Single replacements in a minibinder against a 4VR domain-containing protein

The target was a 4-vinyl reductase (4VR) domain-containing protein from Gemmatimonadota.

Target sequence: MATSEAPELIGLAQRTLRDLRLRVAGASGGGPDALREAGYAGAGSLFDAFENWLSDRGSRKAEDLPIDEFSARAAEFFQAAGWGRVTFRSLHDALAVIDIEGCWEAQLHGEGERGCHLTTGTLAGFLGCLADYPVAVMEIECSVGGTARCRFLAGNADMLEHAYDRVSRGEQWESIGAGEF

Starting binder sequence: SDEDERDLREIRRELREIMKKYRLEFELGYNSLTIFADDDDEDEKERFREAFREVMEVLRRFPEWVLYMRYEKIMRDGKRIIVLEIFWPKRRR

The two are predicted to dock like this:
């Protein structure tokens, strides 16, 4: 673990976190919102841990990495943390796609549970630290118990509105970066 | 804070008016909005897109709030329903 005594991280078994997450999501009155807020609240510590992890490996700061190198390093970090196989891909200068294969949160079976809410909040906060600016995140694909992939769009609000407008008219998510903005 | 609460009340007020204007099914929470549309109803889908644009115009006036969204299609009573969840907690730091 690349944490120093400074980062506020602990390790948890995935099963423990999944059970806790399920209980929060099942609570009356805003469970999904609470999960997003919790992910957001912890994201700064996670980002600091990522920076320390990079530094320990002799890497440049996250903000100085080209996107393909950033994606490779983040994939290693998130995989070691047990989150799943994360891929960051640019569709446009201000719009990214984040795929997570084998996401711990998406592996909840048939519990009436939908959406990777804690992950959504974590990504927004993590990317917000990277950009030093608010980053909006839209979960556009999440299959509980059946698929290997959750997909998110991240960017500023204008870019997400544009992306949504195109998809709502029948375009595929994958084609958004190929089109005109 | 009292200023934050005034902003949230204003946002909720404006979003409710938008939903009434476009006659869409919705759920409005403290700092969240969920909008529903019948995926097989082209008029409702167009109203949904227009309402979403207006909602985003409101939220853009409050840039200190972080924006999360979730898009999906579900089956409800034999119909395919578009669901868009929007959530705006305040940015910390």

All structures and effects on binding described here were computed, not measured, and may be mistaken.

The first mutant had methionine in place of Glu85, on the binder's fourth strand, and was predicted to be a weaker binder than the starting design. Glu85 had formed a salt bridge with the target's Arg36. Methionine has a similar reach but no charge, and with it the binder could not be placed reliably on the target. The loss of the charge pair was a plausible cause. The starting design remained the incumbent, meaning the best design so far.

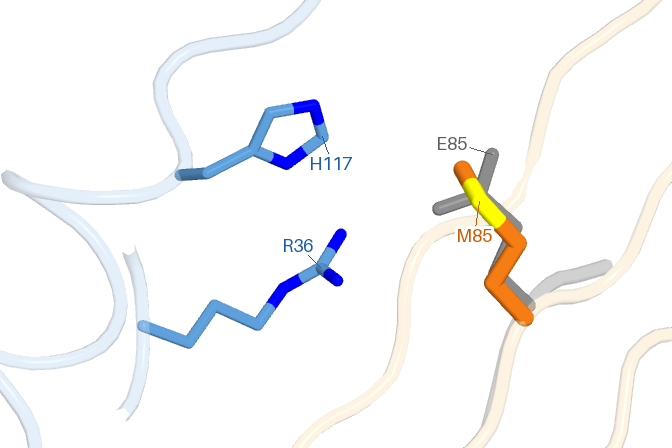
Methionine (orange) in place of the binder's Glu85 (gray), with the target's Arg36 and His117 in blue. Here and below, any dashes link polar atoms that lie close in one sampled model; a bond that most other predictions lack is treated as absent in the text.

Glutamate in place of Arg49, on the binder's second helix, was predicted to be deleterious. The arginine had rested against the target's Ser168 and Arg169 and made a hydrogen bond to the backbone of Ser168. Reversing a positive charge so near Arg169 might have seemed attractive, but the mutant had no dependable binding mode. Glutamate cannot donate a hydrogen bond to a backbone carbonyl, and arginine's reach and bonding may have outweighed the repulsion.

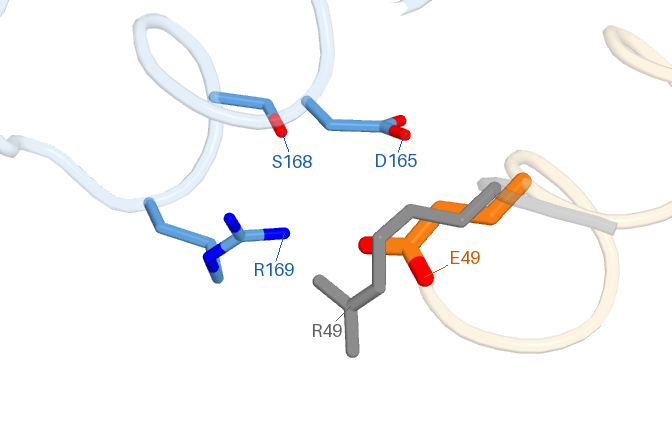
Glutamate in place of the binder's Arg49, with the target's Asp165, Ser168 and Arg169.

Arginine in place of the binder's Glu85 was predicted to weaken binding. The replacement removed the salt bridge with the target's Arg36 and brought a positive charge to a site facing that residue. The modelled complex was too uncertain to show new contacts, so repulsion between the arginines could only be inferred.

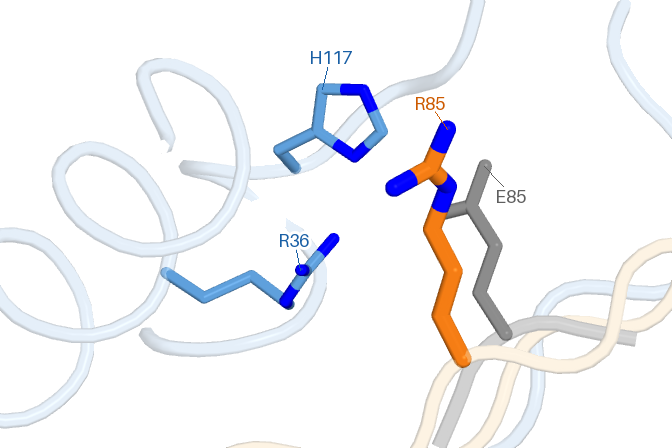
Arginine in place of the binder's Glu85, with the target's Arg36 and His117.

On the binder's third strand, tyrosine in place of Met69 was predicted to be damaging. Met69 lay where binder and target strands paired: its backbone made hydrogen bonds with the target's Val137 and Glu139, while its side chain nestled against the target's Met138 and Leu160. No trustworthy arrangement emerged for the mutant. A flexible methionine can adapt to a hydrophobic recess, whereas a rigid ring with a polar tip may have fitted poorly enough to disturb the pairing.

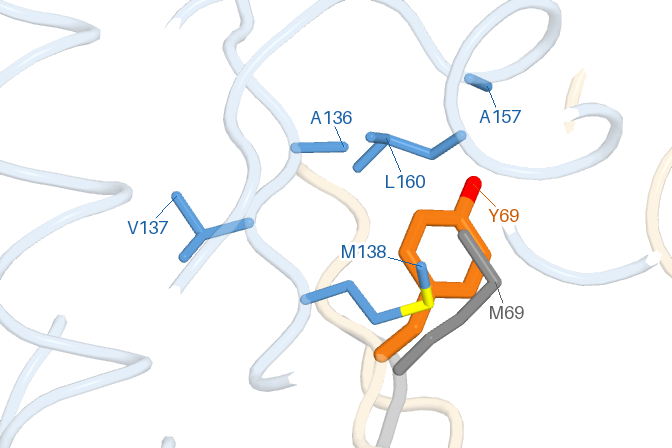
Tyrosine in place of the binder's Met69, with the target's Ala136, Val137, Met138, Ala157 and Leu160.

The mutant with phenylalanine in place of Arg60, on the binder's second helix, was expected to be a weaker binder. Arg60 had formed salt bridges with the target's Asp158 and Glu161, about a helical turn apart. With phenylalanine, the binder's position on the target became uncertain. An uncharged ring could not replace those bridges, which suggested that this acidic patch favored a positive partner.

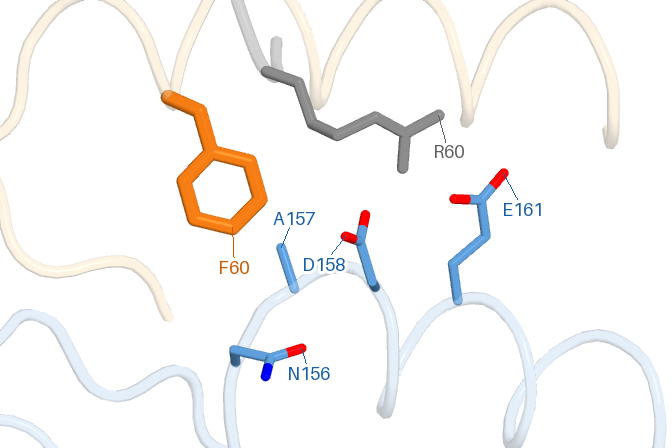
Phenylalanine in place of the binder's Arg60, with the target's Asn156, Ala157, Asp158 and Glu161.

Arginine in place of Glu46, on the same binder helix, was predicted to be deleterious. Glu46 had only grazed the target's Arg169, yet the mutant gave no reliable complex. So slight a contact did not explain the result. Charges act beyond touching distance, however, and another arginine near the binder's Arg49 and the target's Arg169 may have made the region too positive.

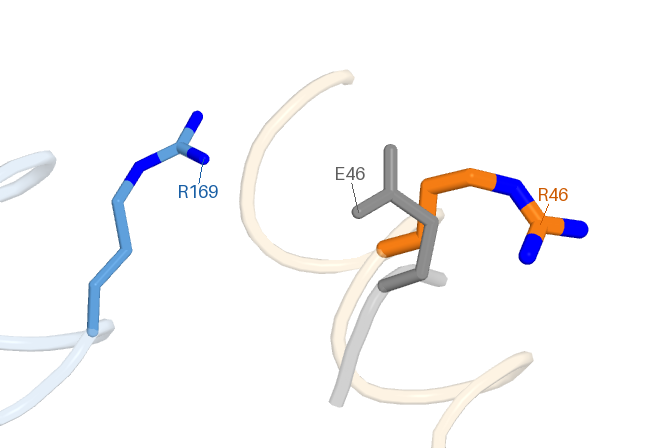
Arginine in place of the binder's Glu46, with the target's Arg169.

Putting aspartate in place of Phe52, also on the binder's second helix, was predicted to weaken binding. The phenyl ring had lain against the target's Glu161 and Tyr164, and without it no convincing binding mode was found. Aspartate probably gave up that nonpolar contact while setting a negative charge near Glu161, though the two effects could not be separated. The starting design was still the incumbent.

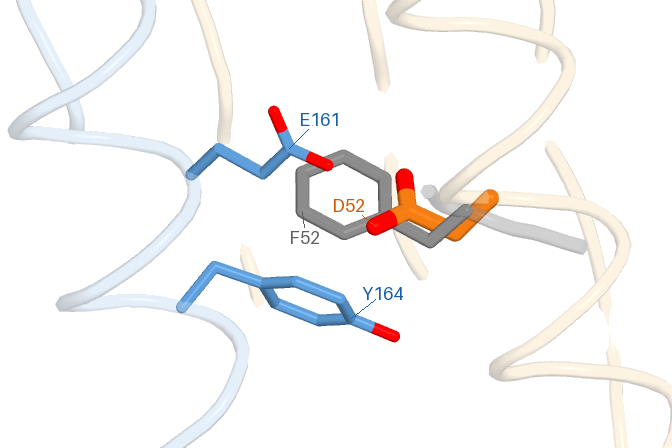
Aspartate in place of the binder's Phe52, with the target's Glu161 and Tyr164.

Glutamine in place of Phe87, on the binder's fourth strand, was predicted to strengthen binding greatly. Phenylalanine had covered the target's Asp33, Arg36 and Glu37, a charged helical face to which it could offer no ordinary hydrogen bond. Glutamine stayed against Asp33 and formed hydrogen bonds with its backbone and with Arg36 and Glu37. An amide both donates and accepts hydrogen bonds, which probably suited a surface of mixed charge. This mutant became the incumbent, and Gln87 was carried forward.

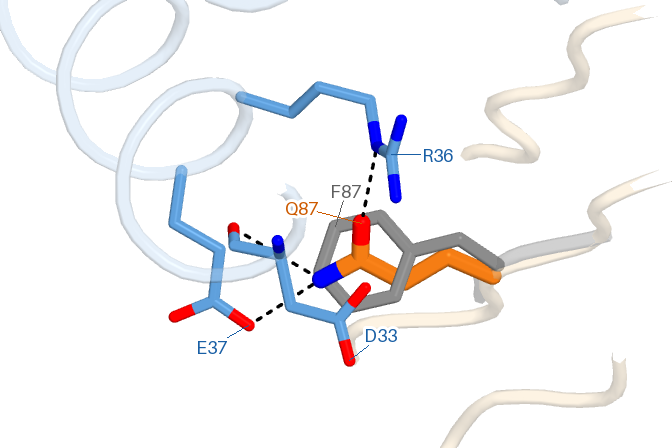
Glutamine in place of the binder's Phe87, with the target's Asp33, Arg36 and Glu37.

Methionine in place of Tyr68, on the binder's third strand, was predicted to be beneficial. Both side chains occupied the same site between target helices, lined by Arg36, Tyr40, Thr120, Gly121 and Ala124. Elsewhere, the binder's Tyr71, Leu84 and Gln87 gained packing against the target's Val167, Tyr164 and Arg36, respectively, while the binder's Arg49 lost its packing against the target's Ser168. Since the partners at position 68 were unchanged, the gain may have come from fit, with the slimmer, more flexible methionine letting the binder settle better. The new incumbent carried Met68 and Gln87.

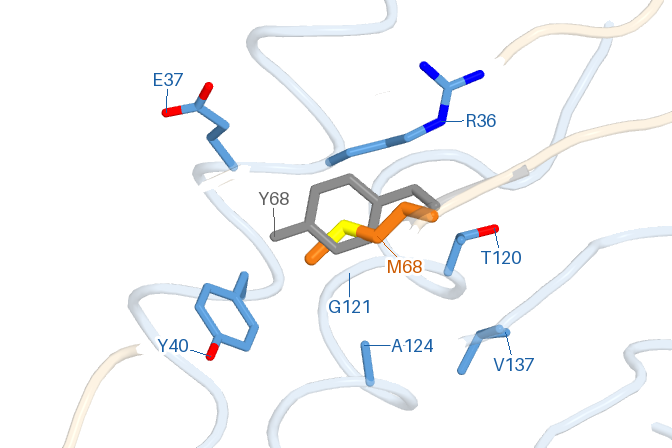
Methionine in place of the binder's Tyr68, with target residues including Arg36, Tyr40, Thr120, Gly121 and Ala124.

Next door on that binder strand, valine in place of Leu67 was predicted to be neutral. Either residue made a backbone hydrogen bond with the target's Val137, and valine's preference for strands probably helped preserve it. The binder's Arg60 gained packing against the target's Asp158, while the binder's Tyr71 and Leu84 lost their contacts with the target's Val167 and Tyr164. The incumbent kept Leu67.

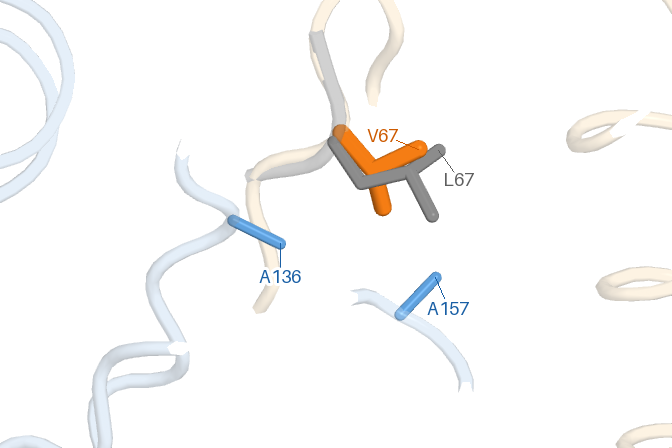
Valine in place of the binder's Leu67, with the target's Ala136 and Ala157.

Arginine in place of the binder's Glu85 was tried again, now alongside Met68 and Gln87, and was predicted to be damaging. This time the contacts could be read. Arg85 found a salt bridge with the target's Asp33, but it sat close to the target's Arg36, the former partner of Glu85. The binder's Arg53 gained contact with the target's Glu161, while the packing that binder residues Tyr71, Leu84 and Gln87 had acquired with Met68 disappeared. The new bridge apparently did not make up for turning an attraction to Arg36 into a repulsion, and Glu85 stayed.

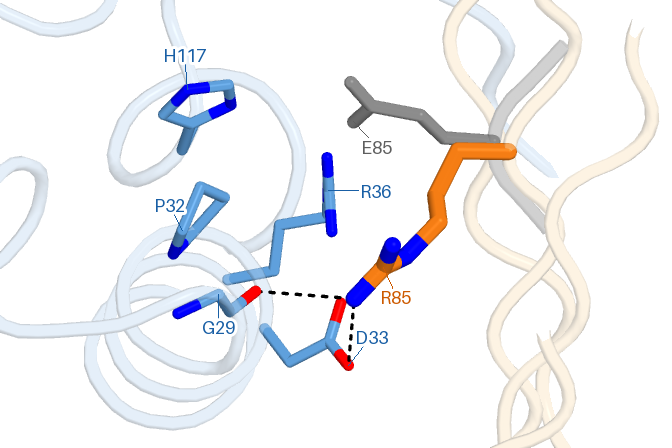
Arginine in place of the binder's Glu85, with the target's Gly29, Pro32, Asp33, Arg36 and His117.

Tyrosine in place of Arg53, on the binder's second helix, was predicted to be tolerated, with no clear gain. Arg53 had formed a salt bridge with the target's Asp165 in the starting design, but in the incumbent it merely brushed the target's Glu161. Tyrosine leaned on Glu161 and made a hydrogen bond to Asp165, and the binder's Leu67 picked up contact with the target's Ala136. These added contacts did not translate into a better prediction, so the incumbent was unchanged.

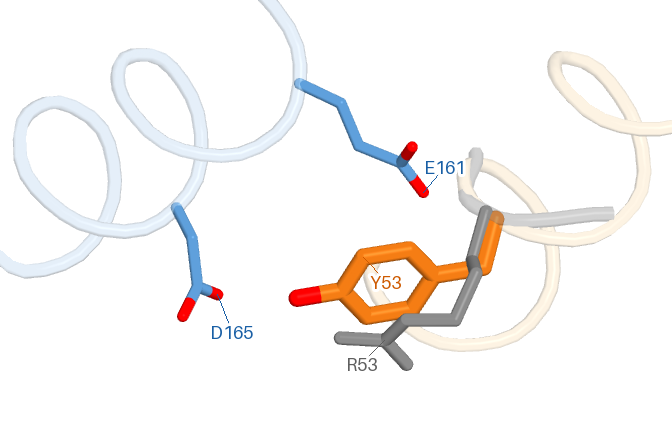
Tyrosine in place of the binder's Arg53, with the target's Glu161 and Asp165.

With valine in place of Pro89, on the binder's fourth strand, the mutant was expected to be a stronger binder. Proline had touched the target's Glu37, and valine kept that contact while also reaching the target's Tyr40. The binder's Arg49 regained its hydrogen bond to the backbone of the target's Ser168, although binder residues Tyr71, Leu84 and Gln87 lost packing against the target's Val167, Tyr164 and Arg36. The benefit may have come from the nonpolar contact with Tyr40, from valine suiting a strand better than proline, or from both. Val89 joined Met68 and Gln87 in the incumbent.

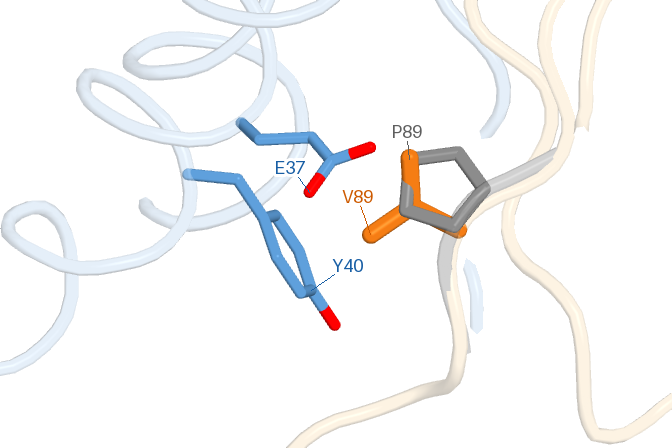
Valine in place of the binder's Pro89, with the target's Glu37 and Tyr40.

Histidine in place of the binder's Gln87 was predicted to be neutral. It lay against the target's Asp33, Arg36 and Glu37 and kept a hydrogen bond to Glu37, though not those to Arg36 or the Asp33 backbone. Histidine touched the same residues as the original phenylalanine yet matched glutamine, which suggested that a ring was acceptable here if it was polar and could form hydrogen bonds. Gln87 was retained.

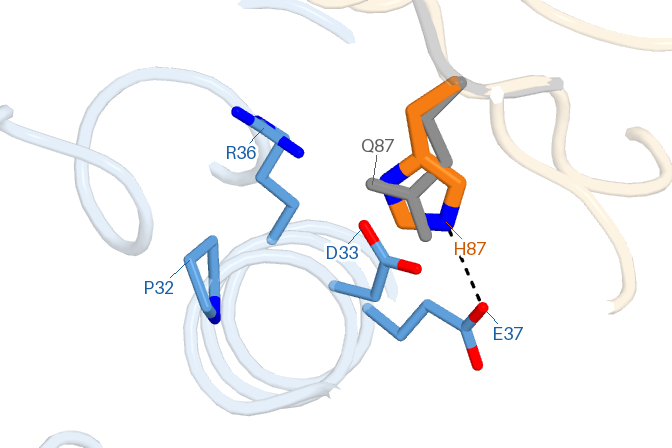
Histidine in place of the binder's Gln87, with the target's Pro32, Asp33, Arg36 and Glu37.

Methionine in place of Ile82, on the binder's fourth strand, was predicted to leave binding about the same. Isoleucine had made only glancing contact with the target's Tyr164, and methionine did little more, skimming that residue and the target's Ser168. The binder's Arg49 lost its hydrogen bond to the Ser168 backbone at no evident cost, so that bond seemed dispensable in this background. The replacement was not kept.

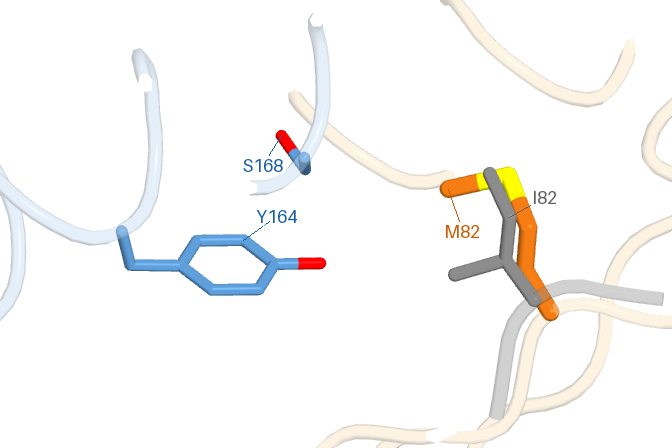
Methionine in place of the binder's Ile82, with the target's Tyr164 and Ser168.

On the binder's third strand, valine in place of Tyr71 was predicted to be tolerated. The backbone hydrogen bond with the target's Glu139 survived, as did contact with the target's Tyr164, while the smaller side chain exchanged the target's Trp173 for Ile140. The binder's Arg60 lost its salt bridge with the target's Glu161 but gained packing against Asp158. In addition, the binder's Gln87 settled against the target's Arg36, and the binder's Arg93 formed a salt bridge with the target's Asp132. Gains and losses appeared to balance, and the incumbent kept Tyr71.

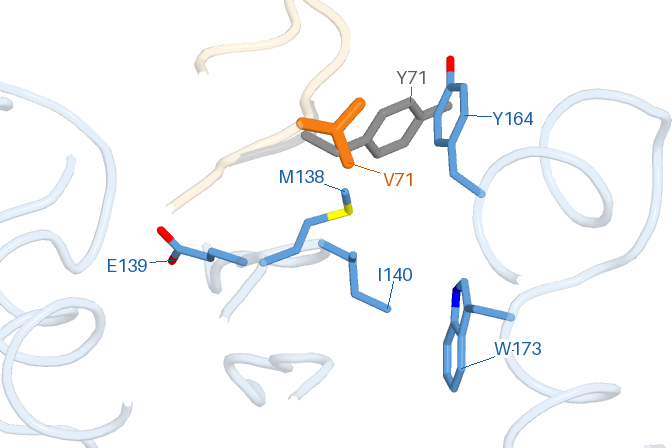
Valine in place of the binder's Tyr71, with the target's Met138, Glu139, Ile140, Tyr164 and Trp173.

Methionine in place of Arg91, in the binder's C-terminal loop, was predicted to be neutral. Arginine had formed a salt bridge with the target's Asp132 and lain along the target's Tyr133 and Pro134. Methionine retained only the Pro134 contact, while the binder's Gln87 gained packing against the target's Arg36. A salt bridge near a chain end may be too exposed and mobile to contribute much. The incumbent stood.

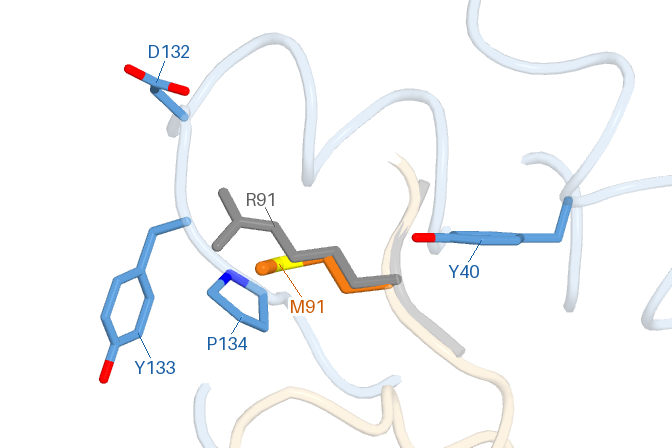
Methionine in place of the binder's Arg91, with the target's Tyr40, Asp132, Tyr133 and Pro134.

The best design overall had methionine in place of Tyr68, glutamine in place of Phe87 and valine in place of Pro89. It was expected to be a far stronger binder than the starting design, and its interface was modelled with confidence.

Final binder sequence: SDEDERDLREIRRELREIMKKYRLEFELGYNSLTIFADDDDEDEKERFREAFREVMEVLRRFPEWVLMMRYEKIMRDGKRIIVLEIQWVKRRR

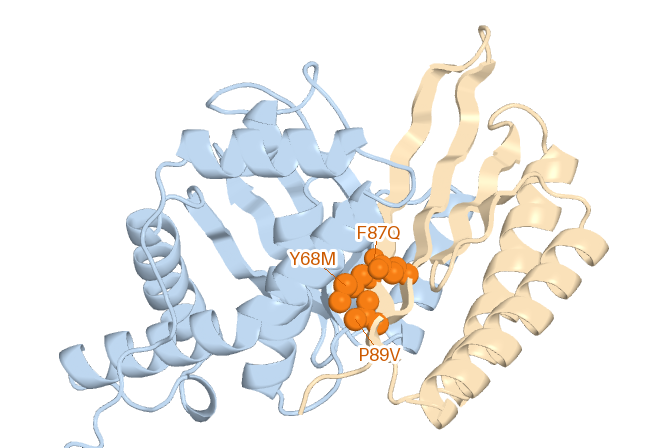
The final complex, with the target in pale blue, the binder in pale orange and the side chains of the binder's Met68, Gln87 and Val89 as orange spheres.

The predictions favored a binder whose third strand paired with the target's Val137 and Glu139 through the backbone of binder positions 67, 69 and 71. Valine was tolerated at 67 or 71, where the pairing survived. Between them, flexible methionine was preferred to tyrosine both at 68, facing the target's Tyr40, Gly121 and Ala124, and at 69, facing its Met138 and Leu160. Along the binder's fourth strand, the favored side chains were an acid at 85 for the target's Arg36, a polar hydrogen-bonding residue such as glutamine or histidine at 87, and valine over proline at 89, beside the target's Tyr40. Position 87 gave the largest predicted gain.

On the binder's second helix, the predictions favored keeping Phe52 against the target's Tyr164, Arg60 opposite its Asp158 and Glu161, and Glu46 and Arg49 near its Arg169, though each preference rested on one drastic replacement in the starting design. Binder positions 53, 82 and 91 accepted the replacements tried without benefit. The choices the predictions argued against were a nonpolar ring facing the charged patches at binder positions 60 and 87, an acid at 52, tyrosine at 68 or 69, a reversed charge at 46 or 49, and the loss of the negative charge at 85.